A binder for this site on the bacterial UPF0102 protein MOHU_09030 has several kinds of chemistry to satisfy at once. An exposed strand edge offers backbone hydrogen bonds, a neighbouring helix presents greasy side chains, and charged groups lie around both.

Target sequence: MTMTRRRRGLQGEAAAAAFLENMGYRILERNFRCPLGEVDIIAADGDEIVFVEVRTRSNNAFGTPQESVDRRKQTRLRRLAAYYLNGRGLSGHPCRFDVAAVLMDRQERIIDIEVIKGAF

Starting 77-residue minibinder: MLSPLERNRAAVKSVVMTLSAEVKARAGGRRYRLRYRFRFAPDGLVYEMEASLEIDDEEVVAWSERRFEELVRKYMQ

Predicted structure:
């Protein structure tokens, strides 16, 4: 059980990263961790540094609300972003927060990727 | 010579980068949310792209919808 969910999460994150590259992002970090938490993908999109939260889903379950990043997680990600940028001498650098939603079928094939630029 | 998969990747990149840059310019620093959705075949090719723009400016939203269709026709036959 735990291994299957972890493997699907890793597959979803890898798929999101590949698709972001196809969209013109340059991947800077994957699975960045620090005392404030972790973020799935850090990338450059033009002059912006983008912090990307990856969401993976099995089946398109109607009735499940589309998960947005709740306010507590948004706050943590903003703090993480400040930490990351400050550690690289980039305090105040333009940044953005995106969501990549990956829908997988029962065979863990990618059916759908949704990317929301400026999600919060 | 690009394979069908490589052409599809290049086309997606062209559409997304162009529309994203134009939307950003039209937003003029205002907050906006731009959503792209990509659907796949079992062989990994992108069948279809959809995009939508959320901004408090009906003219920019309508323009972006027309522009997305133009870019898809141009790059993704």
């Amino acid at each position: 059980m735990t291994m299957t969910r972890r493997r699907r999460g890793l597959q979803g994150e890898a798929a999101a990263a590949a698709f972001l590259e196809n969209m013109g992002y340059r991947i800077l970090e994957r699975n960045f961790r620090c005392p404030l938490g972790e973020v799935d993908i850090i990338a450059a999109d033009g002059d912006e540094i983008v912090f990307v939260e990856v969401r993976t889903r099995s089946n398109n379950a109607f009735g499940t609300p589309q998960e947005s990043v709740d306010r507590r997680k948004q706050t943590r990600l903003r703090r993480l972003a400040a930490y990351y940028l400050n550690g690289r001498g980039l305090s105040g650098h333009p940044c953005r927060f995106d969501v990549a939603a990956v829908l997988m079928d029962r065979q863990e094939r990618i059916i759908d990727i949704e990317v929301i630029k400026g999600a919060f | 010579m690009l394979s069908p998969l490589e052409r599809n990747r290049a086309a997606v990149k062209s559409v997304v980068m162009t529309l994203s840059a134009e939307v950003k310019a039209r937003a003029g620093g205002r907050r906006y949310r731009l959503r792209y959705r990509f659907r796949f075949a079992p062989d990994g090719l992108v069948y279809e792209m959809e995009a939508s723009l959320e901004i408090d400016d009906e003219e920019v939203v309508a323009w972006s919808e027309r522009r997305f269709e133009e870019l898809v026709r141009k790059y993704m036959q």

All the structures and binding effects described here were computed, not observed in an experiment.

In the starting model, the binder's first strand paired with the target's edge from Ile111 to Lys117, while its first helix lay across target Asn22, Met23 and Gly24. Each mutant was made from the best design so far, the incumbent, and compared with it. Substitutions always refer to the binder.

## K24M

After K24M, the binder showed a large loss in predicted affinity. Lys24, in the first helix, had formed salt bridges with target Asp47 and Glu48. Methionine has similar reach but no charge, which probably explains the loss, although the mutant could not be placed reliably on the target.

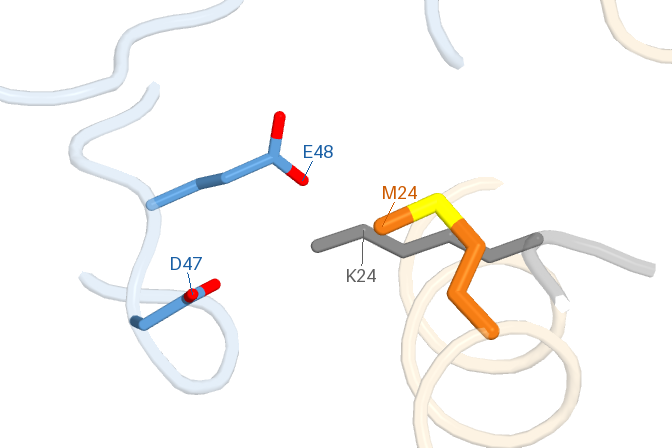
K24M overlaid on the incumbent's pose, with the old side chain gray, the new one orange, and target Asp47 and Glu48 blue. These views use one predicted model apiece and draw its polar contacts as dashes; the discussion ignores those that don't recur across predictions.

## R9V+R33Y+F40W

The R9V+R33Y+F40W mutant was predicted to be a far worse binder. In the helix, Arg9 had touched target Asn22. On the strand, Arg33 had hydrogen-bonded to the backbone of target Ala119, and Phe40 had nestled against target Phe19 and Ile110 through Ile113. Tryptophan may have been too bulky there, but no trustworthy pose emerged and no substitution could be blamed alone.

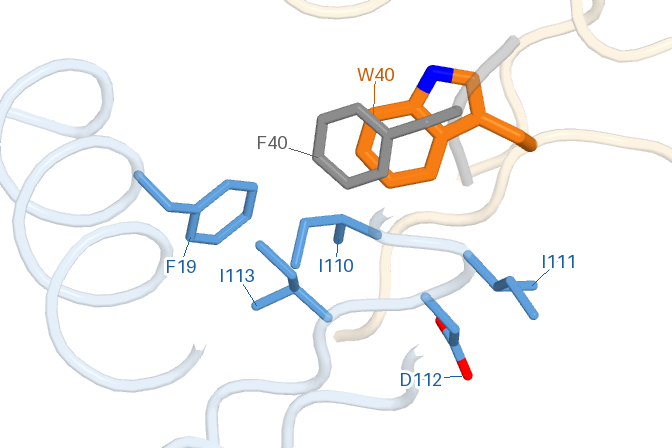
F40W with target Phe19 and Ile110 through Ile113.

## R37N

With R37N, modelled binding got much worse. The strand's Arg37 had made a salt bridge with target Asp112, which short, neutral asparagine cannot reproduce. That plausibly hurt this design, though the mutant's own contacts remained uncertain.

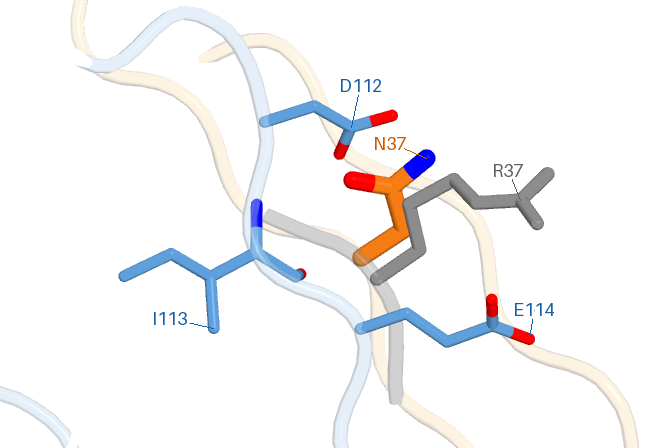
R37N overlaid on the incumbent's pose, beside target Asp112, Ile113 and Glu114.

## K24H+Y32R+R39H

Under K24H+Y32R+R39H, predicted binding fell steeply, leaving no dependable pose. Binder Tyr32, in a loop, had only grazed target Lys117 and Gly118, as the strand's Arg39 had target Ile111 and Asp112. Trading Lys24 for a mostly neutral histidine was the likeliest cause, though not an isolated one.

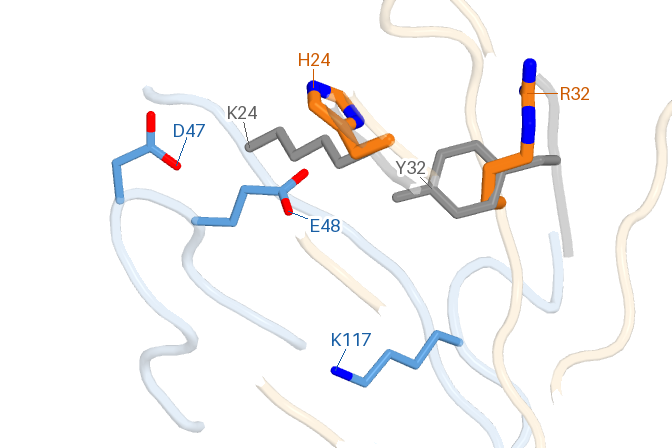
K24H and Y32R overlaid on the incumbent's pose, with target Asp47, Glu48 and Lys117.

## K24Y+R33W+F40W

The computed effect of K24Y+R33W+F40W was much weaker binding. Large aromatics replaced the binder's salt-bridging Lys24, hydrogen-bonding Arg33 and well-packed Phe40. Lost charge and crowding could both have contributed, but there was no reliable structure to tell them apart.

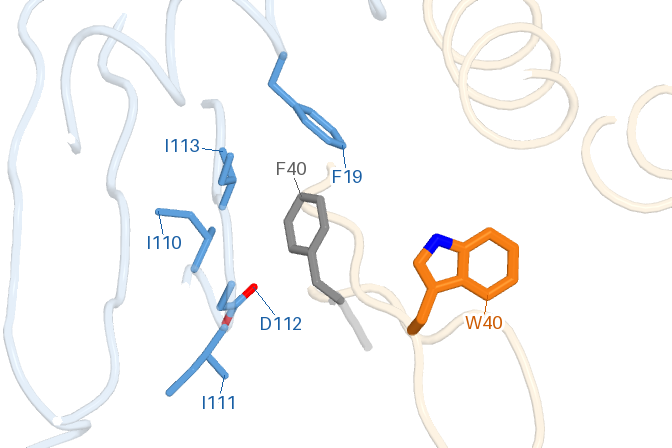
F40W overlaid on the incumbent's pose, among target Phe19 and Ile110 through Ile113.

## R35E

After R35E, predicted affinity dropped sharply. The strand's Arg35 had lain against target Ile116 and paired with target Glu114. The mutant's placement was unresolved, but reversing the charge would be expected to turn that attraction into repulsion.

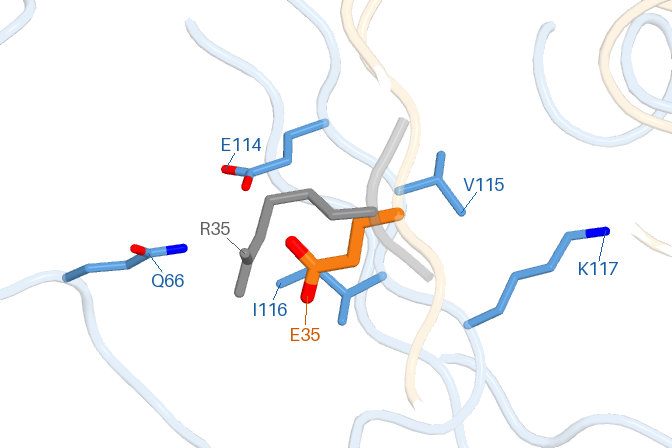
R35E overlaid on the incumbent's pose, near target Gln66 and Glu114 through Lys117.

## R9F+K24T+F38Y

R9F+K24T+F38Y made a far poorer binder in the prediction, with no settled pose. Binder Phe38 had packed against target Phe19, Met23 and Ile113, an oily setting that may not suit a hydroxyl. However, Arg9 and Lys24 were replaced too, so tyrosine's own cost was unknown.

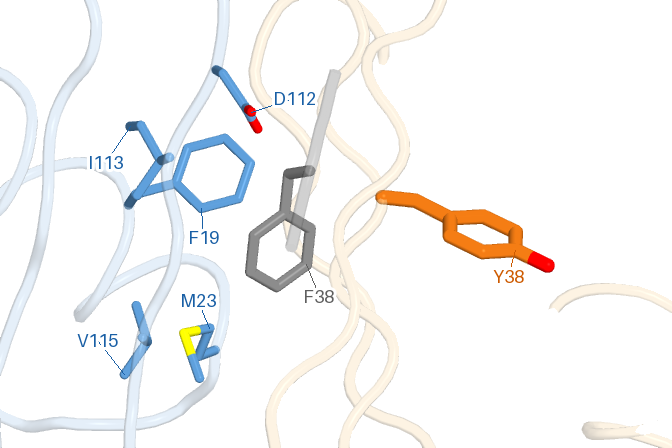
F38Y overlaid on the incumbent's pose, with target Phe19, Met23 and Ile113.

## L34F+R35N+Y36Q

When it came to L34F+R35N+Y36Q, modelled binding got far worse. Binder Leu34 and Tyr36 had bonded to the target's strand through their backbones, and the Tyr36 ring had covered target Met23 and Lys117. Removing that ring along with Arg35's charge may have undermined the pairing. No credible pose resulted, and the starting design remained the incumbent.

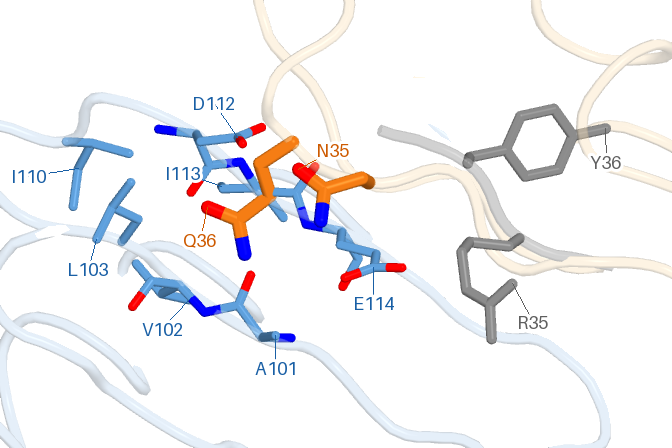
Y36Q and R35N overlaid on the incumbent's pose, with target residues including Asp112, Ile113 and Glu114.

## R9Q+M17E+E50R

With R9Q+M17E+E50R, predicted binding went up greatly, and this mutant became the incumbent. Gln9 touched target Asn22, as arginine had. In the same helix, Met17 had rested on target Gly24, whereas Glu17 found no lasting partner, and binder Lys13 also lost touch with that glycine. Position 50, on the second strand, had no steady target contact before or after. The contacts did not explain the gain.

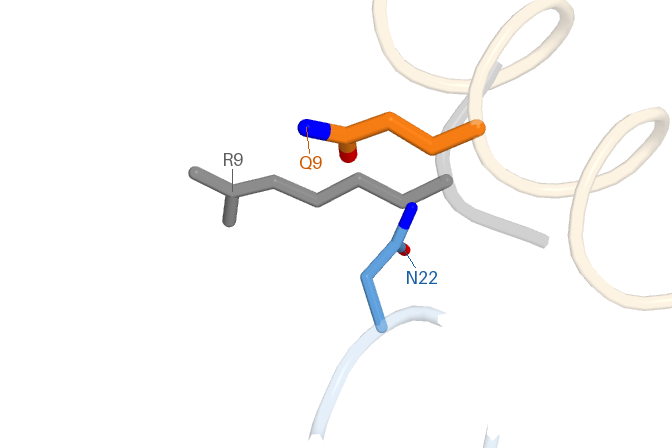
R9Q beside target Asn22.

## E17M

The effect of E17M was a large reduction in predicted binding, with no reliable pose. This reversal showed that Glu17 mattered in the new incumbent despite lacking a steady contact. Glutamate might suit an exposed helix surface or temper the binder's positive charge, but both ideas are conjecture.

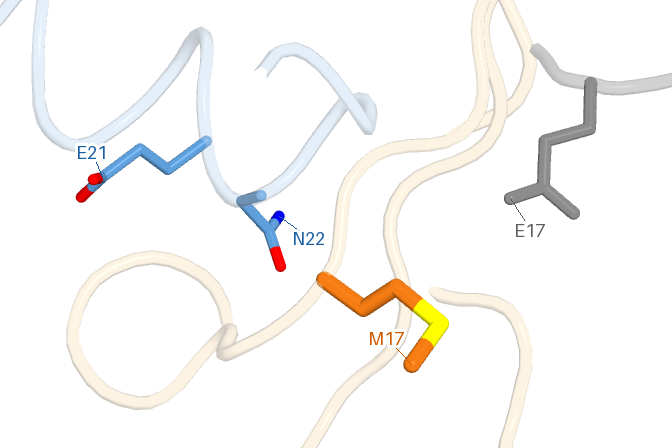
E17M overlaid on the incumbent's pose, near target Glu21 and Asn22.

## Y36V

After Y36V, the binder showed a loss in computed affinity. Valine kept the backbone hydrogen bond to target Val115 but gave up the packing on target Met23 and Lys117, and binder Arg35 stopped packing against target Glu114. Valine suits strands, but it was apparently too short to replace the ring.

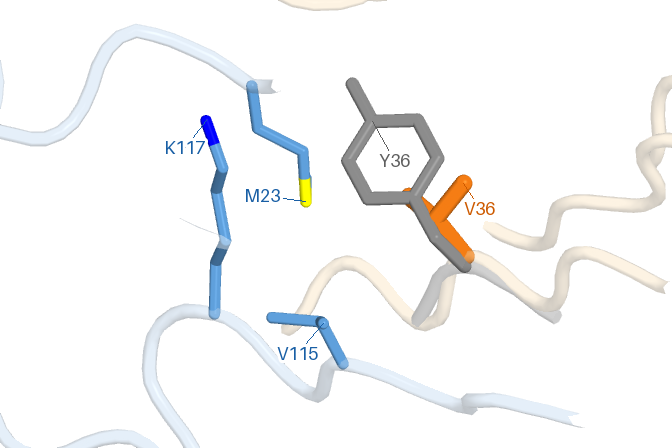
Y36V with target Met23, Val115 and Lys117.

## S14A+S20D+R37H

The S14A+S20D+R37H mutant was predicted to bind about as well as the incumbent and was not kept. Helix position 14 stayed out of contact. Asp20 turned serine's hydrogen bond with target Lys117 into a salt bridge, but sat near the like-charged target Asp45. His37 lost the salt bridge to target Asp112 while packing against it and target Phe62 and Glu114. Gains and losses may have cancelled, and Arg37 was evidently replaceable in this setting.

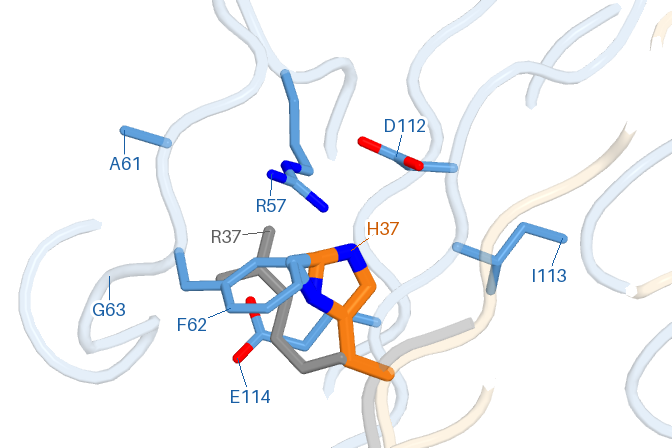
R37H with target residues including Phe62, Asp112 and Glu114.

## Q9R+Y36F+R50M

As for Q9R+Y36F+R50M, modelled binding stayed about where it was, and the incumbent stood. Arg9 reached target Phe19 as well as Asn22, while Met50 made no steady contact. Phe36 preserved tyrosine's contacts with target Met23, Val115 and Lys117, suggesting that these did not need the hydroxyl.

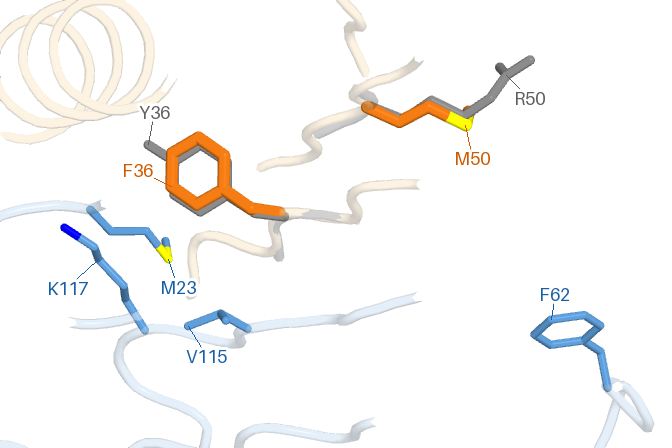
Y36F and R50M with target Met23, Phe62, Val115 and Lys117.

## L34Y

Predicted binding held roughly steady with L34Y, which was not carried forward. Both residues made the same backbone hydrogen bond with target Lys117. A contact made through the main chain would be expected to tolerate such a swap.

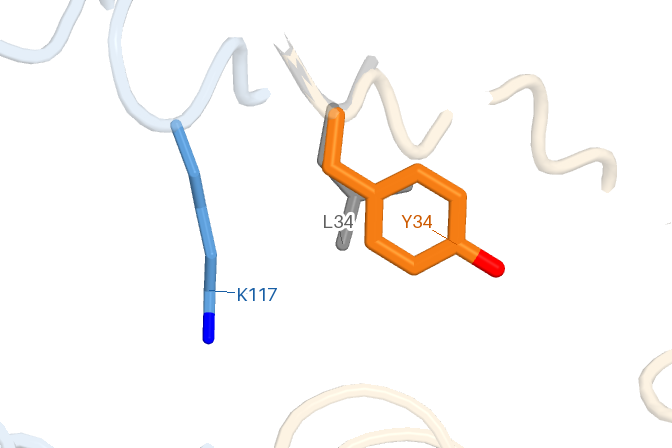
L34Y beside target Lys117.

## Q9R

The effect of Q9R alone was improved predicted binding, making it the new incumbent. Where Gln9 had touched target Asn22, Arg9 lay against target Phe19. Arginine's long chain and flat, charged tip suit an aromatic face, a plausible source of the gain. Its earlier companions, Y36F and R50M, may have masked the benefit.

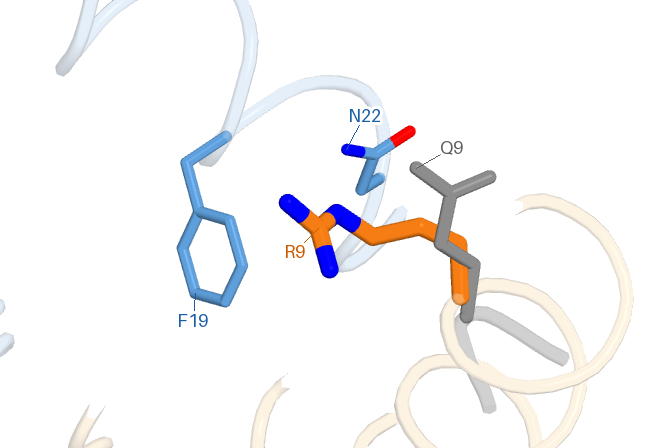
Q9R with target Phe19 and Asn22.

## R35N+Y36I+R37A

After R35N+Y36I+R37A, predicted affinity was far below the incumbent's. Asn35 offered target Glu114 a hydrogen bond in place of a salt bridge, and Ile36 kept only its backbone bond. Ala37 touched target Phe62 and Glu114 but lost the pairing with target Asp112. Elsewhere, binder Arg50 gained contact with target Phe62, while binder Lys13 left target Asn22 and binder Lys24 lost its salt bridges. The disturbance seemed to spread from strand to helix.

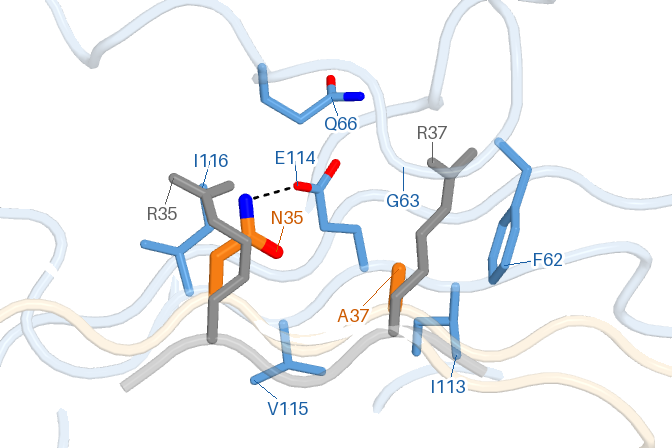
R37A and R35N with target residues including Phe62, Glu114 and Ile116.

## V16R+R33W+F40L

The V16R+R33W+F40L mutant was modelled as a much worse binder. The helix's Val16 had simply packed on target Met23. Arg16 added contacts, including a salt bridge with target Asp45, but brought its charge close to target Lys117. Trp33 lost the hydrogen bond to target Ala119 and the packing on target Ile116, and Leu40 no longer packed against target Ile110, Ile111 or Ile113. Binder Lys24 again lost its salt bridges. Any of these changes could have contributed.

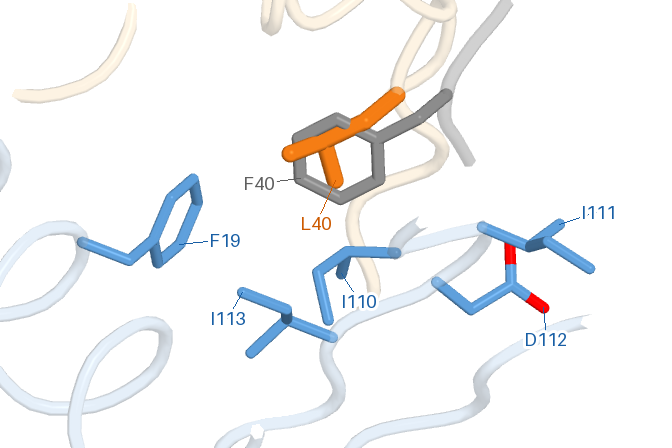
F40L with target Phe19 and Ile110 through Ile113.

## What this target wants

The best design overall was the Q9R mutant, predicted to bind far better than the start. Because Q9R restored the original arginine, it differed from the start only by M17E+E50R.

Final sequence: MLSPLERNRAAVKSVVETLSAEVKARAGGRRYRLRYRFRFAPDGLVYEMRASLEIDDEEVVAWSERRFEELVRKYMQ

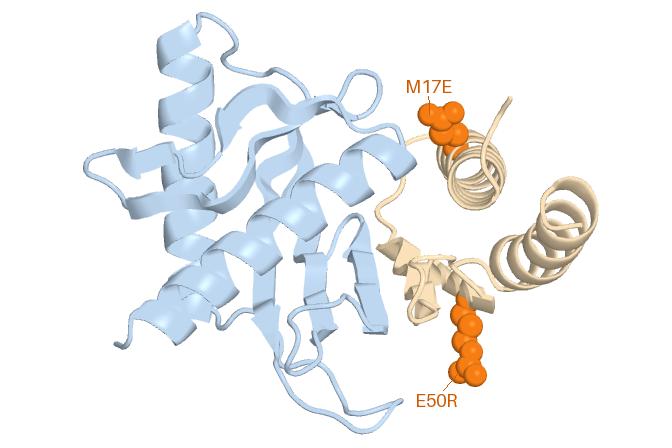
The final complex, with the target pale blue, the binder pale orange, and the M17E and E50R side chains as orange spheres.

The predictions favored a binder strand that paired with the target's edge through the backbones of positions 34, 36, 38 and 40. Position 34 accepted leucine or tyrosine. The others did best with rings against the hydrophobic patch around target Phe19 and Met23: tyrosine or perhaps phenylalanine at 36, and phenylalanine at 38 and 40, although those last two were never varied alone.

Around that core, the models favored positive side chains facing the target's acids: Lys24 for target Asp47 and Glu48, Arg35 for target Glu114 and, less strictly, Arg37 for target Asp112. They also preferred arginine to glutamine at binder position 9, and glutamate to methionine at 17, the latter for reasons the contacts did not reveal. Binder Val16 and Arg33 held contacts whose worth was not tested separately, and Arg50 earned no credit of its own.

The changes to avoid, by these predictions, were neutralizing binder position 24, reversing the charge at 35, shrinking the side chain at 36, putting asparagine at 37 and returning methionine to 17.